# A minibinder against a FadR-family regulator

The surface covered by this binder lay on a DNA-binding transcriptional regulator of the FadR family from Actinomycetes. It was mostly helical, with nonpolar side chains set among glutamines, glutamates and arginines.

Target sequence: MQQYTARGVHGQTVEVLAQRILTGQLPEGAILDLNALQSEFDVSLTVLREALRVLAAKGLVDARPKRGTFVRPRSAWSLLDGDVLRWQFARSPGPGLFDDLHELRSIVEPGAASLAASRATEADLAALDAALADMAAAGADPLAAVAADLAFHRALLAATHNELIQRMEVVIETGLAERDRMVHGTDGPRDPVPSHKAVVDGIRRHNPAQAARAMRKLLDQAIEDVARLERNHLEDRQD

Starting binder, 81 residues: SINVLQVETLLSQLNGGYLEEFREYAKEIIKNNPDDPATQEIKDALEKNKDDSPENVKKLIEFFSELKPRLQEEVKKRLAQ

A model of the two together, with the target as the first chain:
């Protein structure tokens, strides 16, 4: 589970402004009224300017001498930045954000499993086996289950021995953490061990096609589980 | 006094599921603003919604979502003077 990172007045100012931008409360092209923001937040101009520099580095705002400080078009936003992803998920994400993340995982993770089948070392297999054991031990404990799932996918990406693929863990970890928040206190989940073990079996046998198929099946089951939970919530609200 | 940054930070913590951090920061705000009219309202909301059930979290989000525009309107009035 990711730690809360908006600490102190600076961090709070960054996060609040980022979320206003990402939710559309401050729309693309909007010019920020710095005097009004200072009054509203009770912060110094220095604190506000430092927060805006962070947001500018992430592509959310820019400043021009005659125009002032304004919200950049969404095409400029660093959407794969770990903070930007977290901020988008922390506020009721747009209707397609979770689906977009699932699509990204469906492209990357089966290929990662295929590469892992060709490249995994004994240490990589040990890390995958440890994550499976943790999944089995977690039972109905949702925090332990999420931690084991994150450890599994991290170990899978590490077993590719491709640093760029390994860096995708920030996207995957963010999506899994936000899935946990979405399903607060829901019905017990499907047993994850068989689907994850199938991936490891393909990797251990050095069979890229088997590993990739097992990973696609794992991901298909994950999206169906979320859809089932949403249907159950709608049925409960009907009466 | 209690300001919009504080309230939006609390909302960010609630929406993000950082409930322990939310309760700690809300108590700090109460302690540091004993004379603010909103302080008693915040105390009452926390007492009514002590546990971290999804229903109570939703009620806390609703409370702070209604408090935010009240504070923003006070700021607008001060700037117009």
């Amino acid at each position: 589970m990711q730690q809360y990172t908006a600490r102190g007045v600076h961090g709070q100012t960054v996060e609040v402004l980022a979320q206003r931008i990402l939710t559309g409360q401050l729309p693309e092209g909007a010019i920020l009224d710095l005097n009004a923001l200072q009054s509203e937040f009770d912060v110094s101009l220095t604190v506000l300017r430092e927060a805006l520099r962070v947001l500018a580095a992430k592509g959310l705002v820019d400043a021009r001498p005659k125009r002032g400080t304004f919200v950049r078009p969404r095409s400029a936003w660093s959407l794969l930045d770990g903070d930007v992803l977290r901020w988008q998920f922390a506020r009721s994400p747009g209707p397609g954000l979770f689906d977009d993340l699932h699509e990204l995982r469906s492209i990357v993770e089966p290929g990662a499993a295929s590469l892992a089948a060709s490249r995994a070392t004994e240490a990589d297999l040990a890390a995958l086996d440890a994550a499976l054991a943790d999944m089995a031990a977690a039972g109905a404990d949702p925090l332990a289950a999420v931690a084991a799932d994150l450890a599994f996918h991290r170990a899978l990406l590490a077993a590719t021995h491709n640093e760029l693929i390994q860096r995708m863990e920030v996207v995957i970890e963010t999506g899994l953490a936000e899935r946990d928040r979405m399903v607060h206190g829901t019905d017990g989940p499907r047993d994850p061990v068989p689907s994850h073990k199938a991936v490891v079996d393909g990797i251990r046998r050095h069979n890229p096609a088997q590993a990739a198929r097992a990973m696609r099946k794992l991901l298909d089951q994950a999206i169906e589980d979320v859809a089932r939970l949403e249907r159950n919530h709608l049925e409960d609200r009907q009466d | 006094s209690i300001n919009v940054l504080q309230v939006e930070t609390l909302l960010s913590q609630l929406n993000g599921g950082y409930l322990e951090e939310f309760r700690e920061y809300a108590k700090e705000i109460i302690k540091n603003n004993p004379d603010d009219p909103a302080t008693q309202e915040i105390k009452d909301a926390l007492e009514k919604n002590k546990d971290d059930s999804p229903e109570n979290v939703k009620k806390l989000i609703e409370f702070f979502s209604e408090l935010k525009p009240r504070l923003q309107e006070e700021v607008k009035k001060r700037l117009a003077q």

Computation supplied every structure and every verdict on binding; nothing was measured.

In the starting model, the binder's helix 1 placed Leu5 against target Gln12, Val16 and Phe41, and its Glu8 formed a salt bridge with target Arg20. Its helix 4 laid Gln72, Val75 and Leu79 along target Ala36, Ser39 and Glu40. Each round applied script-chosen mutations to the current lead, the best design so far.

## Round 1: N3A+L79Y

With N3A+L79Y in place, predicted binding was much weaker than for the starting design. Binder Asn3, in the opening loop, had hydrogen-bonded to the backbone of target Phe41 and rested on Asp42; alanine, lacking the amide, only grazed them. Binder Tyr79 gave up leucine's fit against target Ala36 and Ser39, and hydrogen bonds to target Glu40 and Gln25 vanished elsewhere. The pair was dropped.

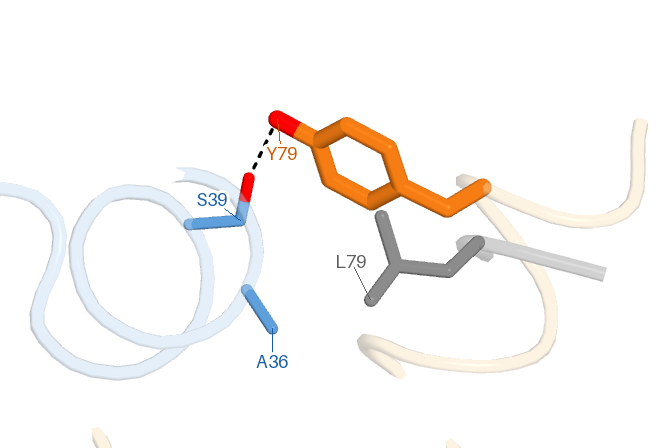
L79Y beside target Ala36 and Ser39, with the old side chain gray, the new one orange and target residues blue. Here and below, any dashes link polar atoms that lie close in one sampled model; the description keeps to bonds found in a majority of the models.

## Round 2: L5Y+G16F+Q72Y

According to the model, L5Y+G16F+Q72Y likely diminished binding severely, and it was discarded. The mutations replaced the binder's nestled Leu5, along with Gly16 and Gln72, hydrogen-bond partners of target Arg181 and Glu40 respectively. The aromatic rings may have crowded the interface, but no reliable bound structure emerged to show this.

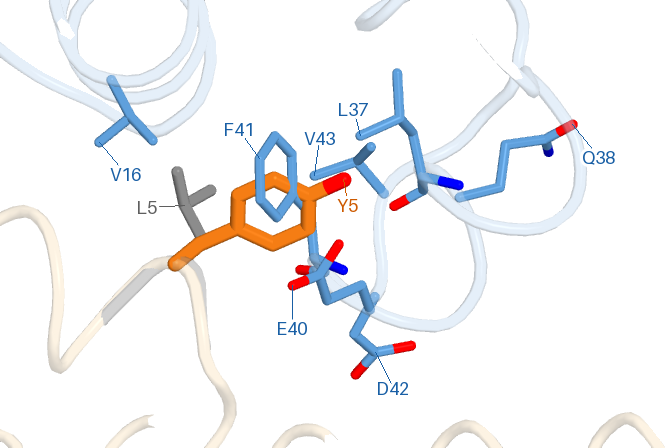
L5Y laid onto the earlier design's pose, near target Val16, Phe41 and Val43.

## Round 3: S1R+Y25L+P69A

The binder bearing S1R+Y25L+P69A outperformed the starting design in the prediction and became the current lead. Binder positions 1 and 69 made no lasting target contact before or after. On helix 2, Leu25 lost tyrosine's hydrogen bond to target Gln12, while binder Gln13 and Tyr18 left target Tyr4. These contacts did not explain the gain. Removing a proline may have steadied helix 4, though that mutation was never tested alone.

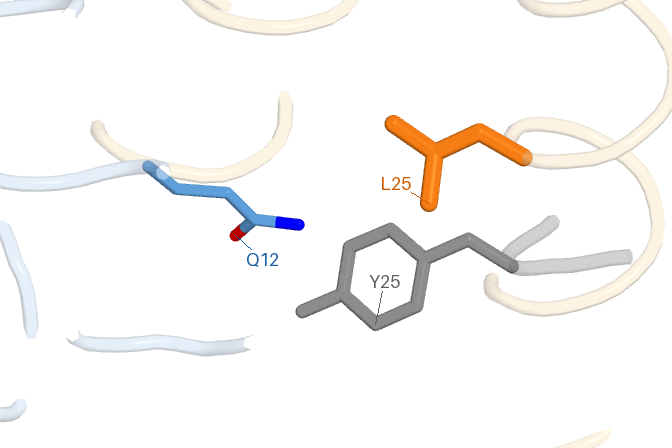
Y25L beside target Gln12.

## Round 4: S12N+G16A

S12N+G16A: a better binder by prediction, and the new current lead. On helix 1, binder Ser12 had only brushed target Glu15, Gln19 and Ala90, whereas the longer asparagine settled against Gln19. Binder Gly16, by then sharing a backbone hydrogen bond with target Ala90, gave way to an alanine that packed against that residue. Closer fit and alanine's preference for helices may both have contributed.

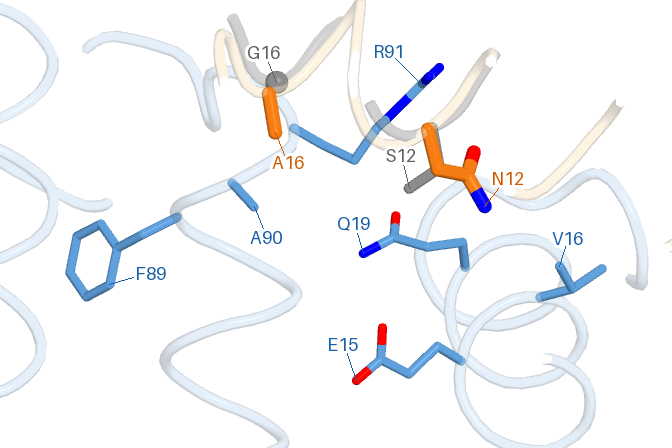
S12N+G16A with target Glu15, Gln19, Ala90 and their neighbours.

## Round 5: E8Y+N12D+E21N

As for E8Y+N12D+E21N, computed binding suffered heavily, and the current lead stood. The variant could not be placed with confidence. Tyrosine could not reproduce binder Glu8's salt bridge to target Arg20, a plausible cause, although N12D also put a charge on the side chain that had met target Gln19. Binder Glu21 had made no stable contact.

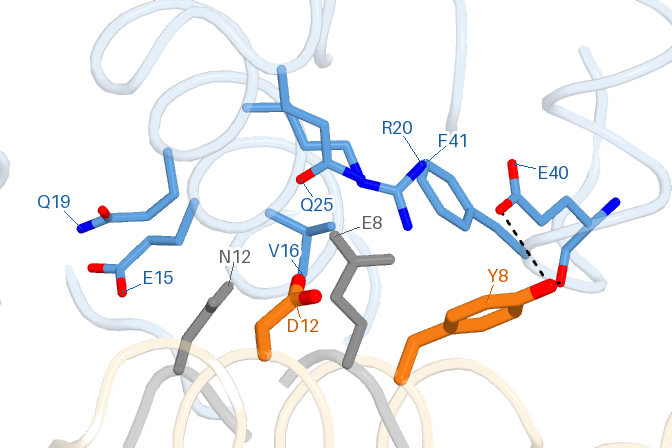
E8Y+N12D near target Val16, Gln19 and Arg20.

## Round 6: L5Y+E8D+V75I

With L5Y+E8D+V75I in place, modelled binding was far weaker than for the current lead, and the set was dropped. No dependable pose was found. Aspartate kept binder Glu8's charge but may have been too short to reach target Arg20. Added bulk at binder positions 5 and 75, the latter beside target Ser39 and Glu40, could equally have been responsible.

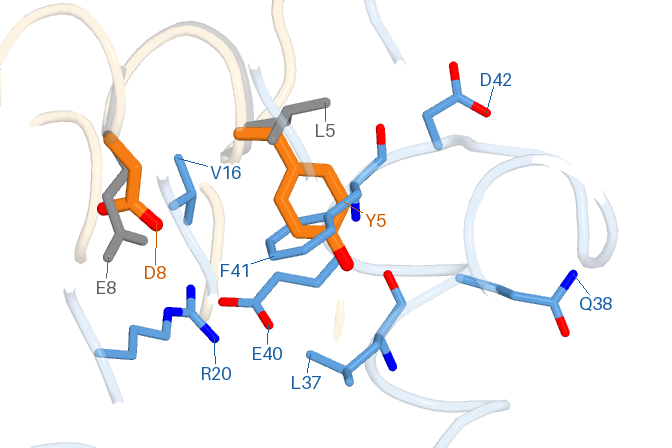
L5Y+E8D laid onto the earlier design's pose, near target Val16, Arg20 and Phe41.

## Round 7: N15R+Y18R+A69K

The model suggested that N15R+Y18R+A69K likely had little effect on binding, so the current lead stayed. Binder Tyr18, in a loop, had leaned on target Ala90 and Arg181 and hydrogen-bonded to Glu178. Its replacement sat near target Arg86, binder Arg15 lay against target Arg91, and binder Lys69 formed no steady contact. The contacts left unexplained why these like charges cost so little.

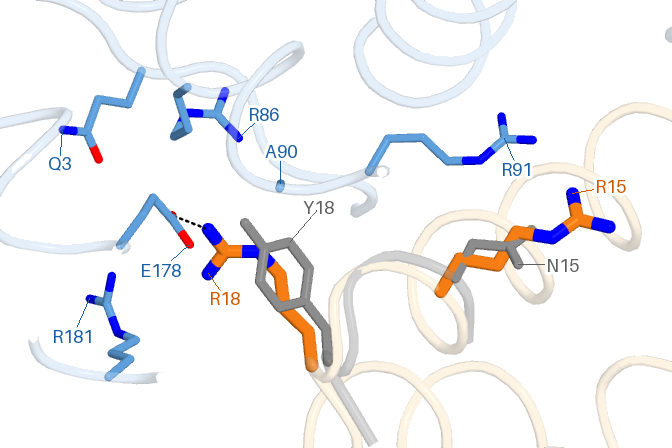
N15R+Y18R among target Arg86, Arg91, Glu178 and Arg181.

## Round 8: T9E+Q72E

The binder bearing T9E+Q72E was predicted to fall far short of the current lead and was rejected. Binder Glu9 kept threonine's contact with target Gln12 and added a hydrogen bond, but approached target Glu15. Binder Glu72 faced target Glu40 with a like charge where glutamine had offered a hydrogen bond. Repulsion at either site may have outweighed the new bond.

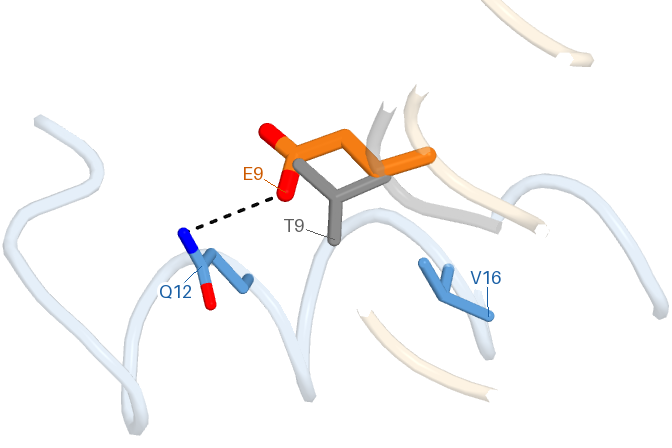
T9E beside target Gln12 and Val16.

## Round 9: L5T+E8S+Y18V

L5T+E8S+Y18V: a much worse binder in the calculation, and not retained. Its position on the target was uncertain. The smaller side chains presumably stripped away packing around target Phe41, the salt bridge to target Arg20 and the hydrogen bond to target Glu178.

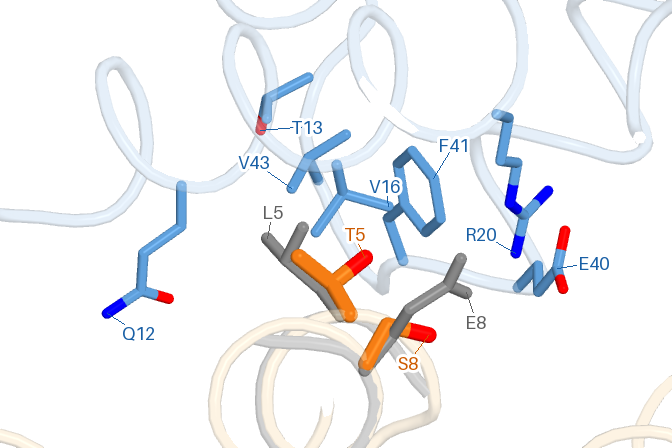
L5T+E8S laid onto the earlier design's pose, near target Val16, Arg20 and Phe41.

## Round 10: E8Y+A16Q

In the case of E8Y+A16Q, predicted binding suffered sharply, and the pair was discarded. With no trustworthy pose, two explanations remained open: the binder had again lost its charge partner for target Arg20, and glutamine may have been too large where binder Ala16 met target Ala90.

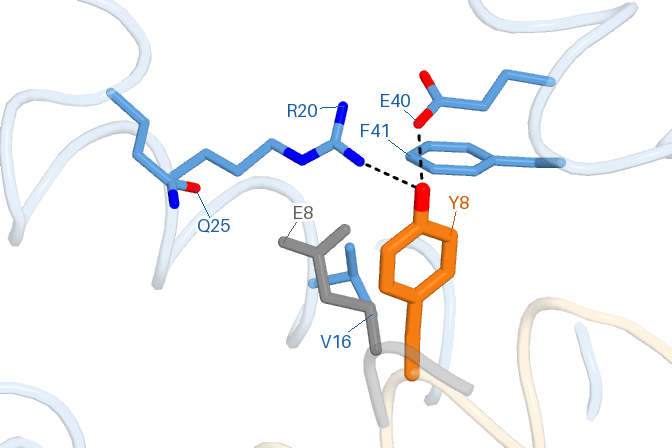
E8Y near target Val16, Arg20 and Glu40.

## Round 11: V4I+N12Q+Q72I

With V4I+N12Q+Q72I in place, binding was expected to be much weaker, and the current lead remained. Binder Ile4 still rested on target Glu40, binder Gln12 reached target Val16 as well as Gln19, and binder Arg1 gained a salt bridge to target Asp42. On helix 4, however, Ile72 lost the hydrogen bond to target Glu40, and Leu79 left target Ala36. That loosening was a plausible source of the decline.

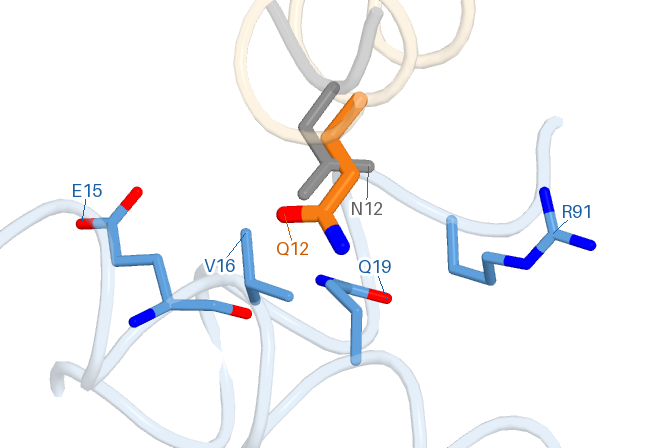
N12Q with target Glu15, Val16, Gln19 and Arg91.

## Round 12: E8A+A16E+Y18D

By the model's account, E8A+A16E+Y18D likely reduced binding greatly, and it was dropped. No convincing complex formed. Alanine removed the binder carboxylate that paired with target Arg20, while acids replaced the side chains lying against nonpolar target Ala90. Either change could have been costly.

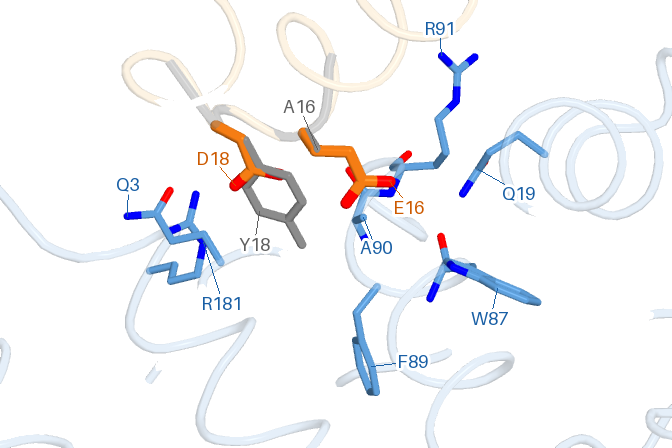
A16E+Y18D laid onto the earlier design's pose, near target Ala90, Arg91 and Arg181.

## Round 13: T9Y+L79T

The binder bearing T9Y+L79T performed like the current lead in the prediction and did not replace it. Binder Tyr9 spread across target Gln12, Glu15 and Val16, where threonine had met only Gln12. The short binder Thr79 lost target Ala36 and scarcely reached Ser39. A gain may have offset a loss, or neither mattered much.

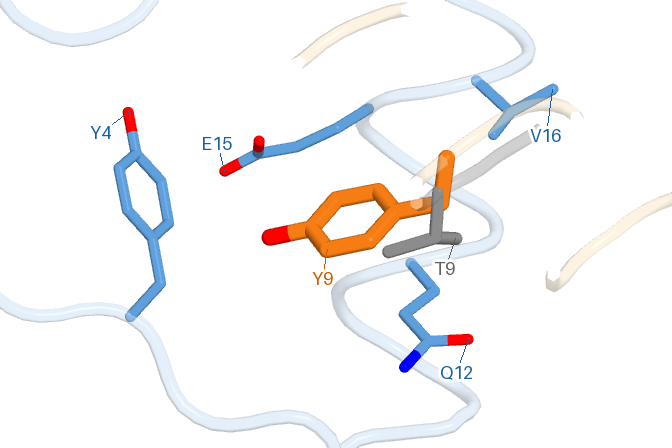
T9Y with target Tyr4, Gln12, Glu15 and Val16.

## Round 14: N3Y+N12M+V75I

As for N3Y+N12M+V75I, modelled binding suffered badly, and the set was rejected. Binder Tyr3 lay against target Phe41 and Asp42 without asparagine's hydrogen bond. Binder Met12 added contact with target Glu15 and Val16, but binder Ile75 and Leu79 lost target Ser39, and binder Tyr18 left target Ala90. As in round 1, the missing bond coincided with a disturbed helix 4, so their effects could not be separated.

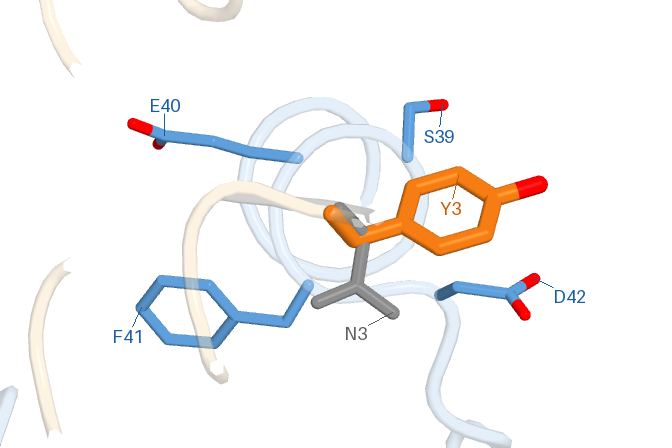
N3Y beside target Ser39, Glu40, Phe41 and Asp42.

## Round 15: L5H+E21S

With L5H+E21S in place, computed binding was far weaker than for the current lead, and the pair was dropped. The pose was unresolved. Because binder Glu21 had no stable target contact, the likelier cause was polar histidine replacing binder Leu5 against target Gln12, Thr13, Val16 and Phe41.

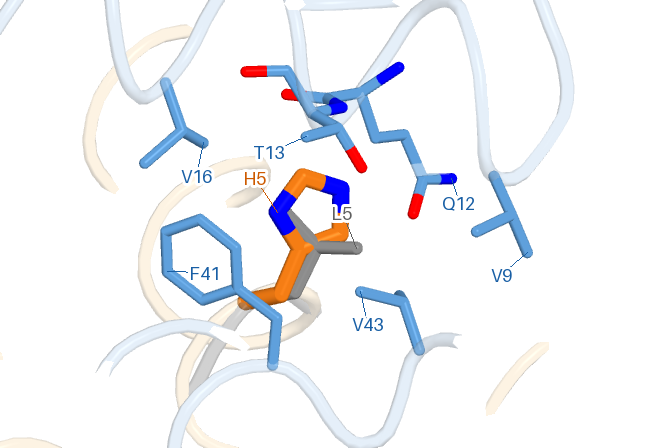
L5H laid onto the earlier design's pose, near target Gln12, Thr13, Val16 and Phe41.

## Round 16: L5V+A16K+E21L

The model indicated that L5V+A16K+E21L likely weakened binding greatly, and it was not kept. Binder Val5 preserved most of leucine's contacts but missed target Thr13, and binder Leu21 merely skimmed target Arg7. New salt bridges joined binder Lys16 to target Glu15 and binder Glu24 to target Arg7, while binder Tyr18 left target Ala90. The added ion pairs apparently could not make up for poorer packing.

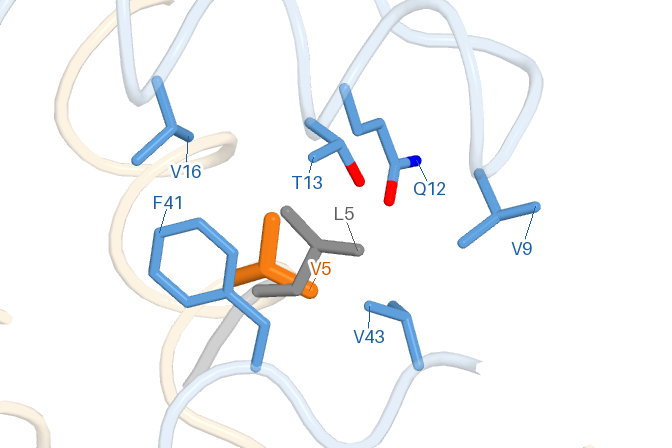
L5V among target Gln12, Thr13, Val16 and Phe41.

## Round 17: N15E+R78H+L79M

The binder bearing N15E+R78H+L79M was predicted to perform much like the current lead, which was retained. Binder position 15 stayed at the fringe near target Ala90, and His78 lost only a glancing contact with target Ser39. Binder Met79, nonpolar like leucine, kept the packing against target Ala36 and Ser39, consistent with the neutral result.

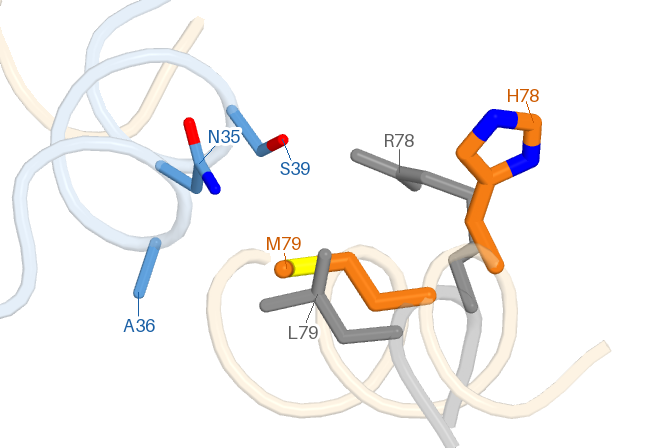
R78H+L79M beside target Asn35, Ala36 and Ser39.

## The resulting design

The best design came from round 4 and carried S1R+S12N+G16A+Y25L+P69A. Its predicted binding was far better than that of the starting design, and its interface was modelled with confidence.

Final sequence: RINVLQVETLLNQLNAGYLEEFRELAKEIIKNNPDDPATQEIKDALEKNKDDSPENVKKLIEFFSELKARLQEEVKKRLAQ

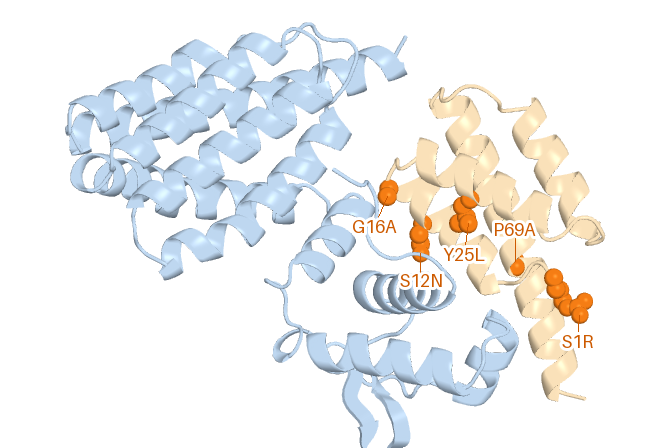
The final complex, with the target pale blue, the binder pale orange and side chains that differ from the start as orange spheres.

## What this target wants from a binder

Mutations always came in groups, so preferences at single positions remained inferences. On binder helix 1, the predictions favored leucine at position 5, against target Val16 and Phe41, and glutamate at 8, paired with target Arg20. Every variant altering either fared far worse, even those carrying the conservative L5V or E8D. The same held for the amides of binder Asn3 and Gln72, which hydrogen-bonded to the target's Phe41 backbone and Glu40 respectively.

The predictions also favored compact asparagine and alanine at binder positions 12 and 16, against target Gln19 and Ala90, and valine at 75, against target Ser39 and Glu40. Binder positions 9, 15, 18, 78 and 79 accepted some substitutions without net benefit. The models argued against bulky residues at binder position 16, new acids at 9 and 72 facing target glutamates, and trading an established hydrogen bond or close fit for extra contacts elsewhere.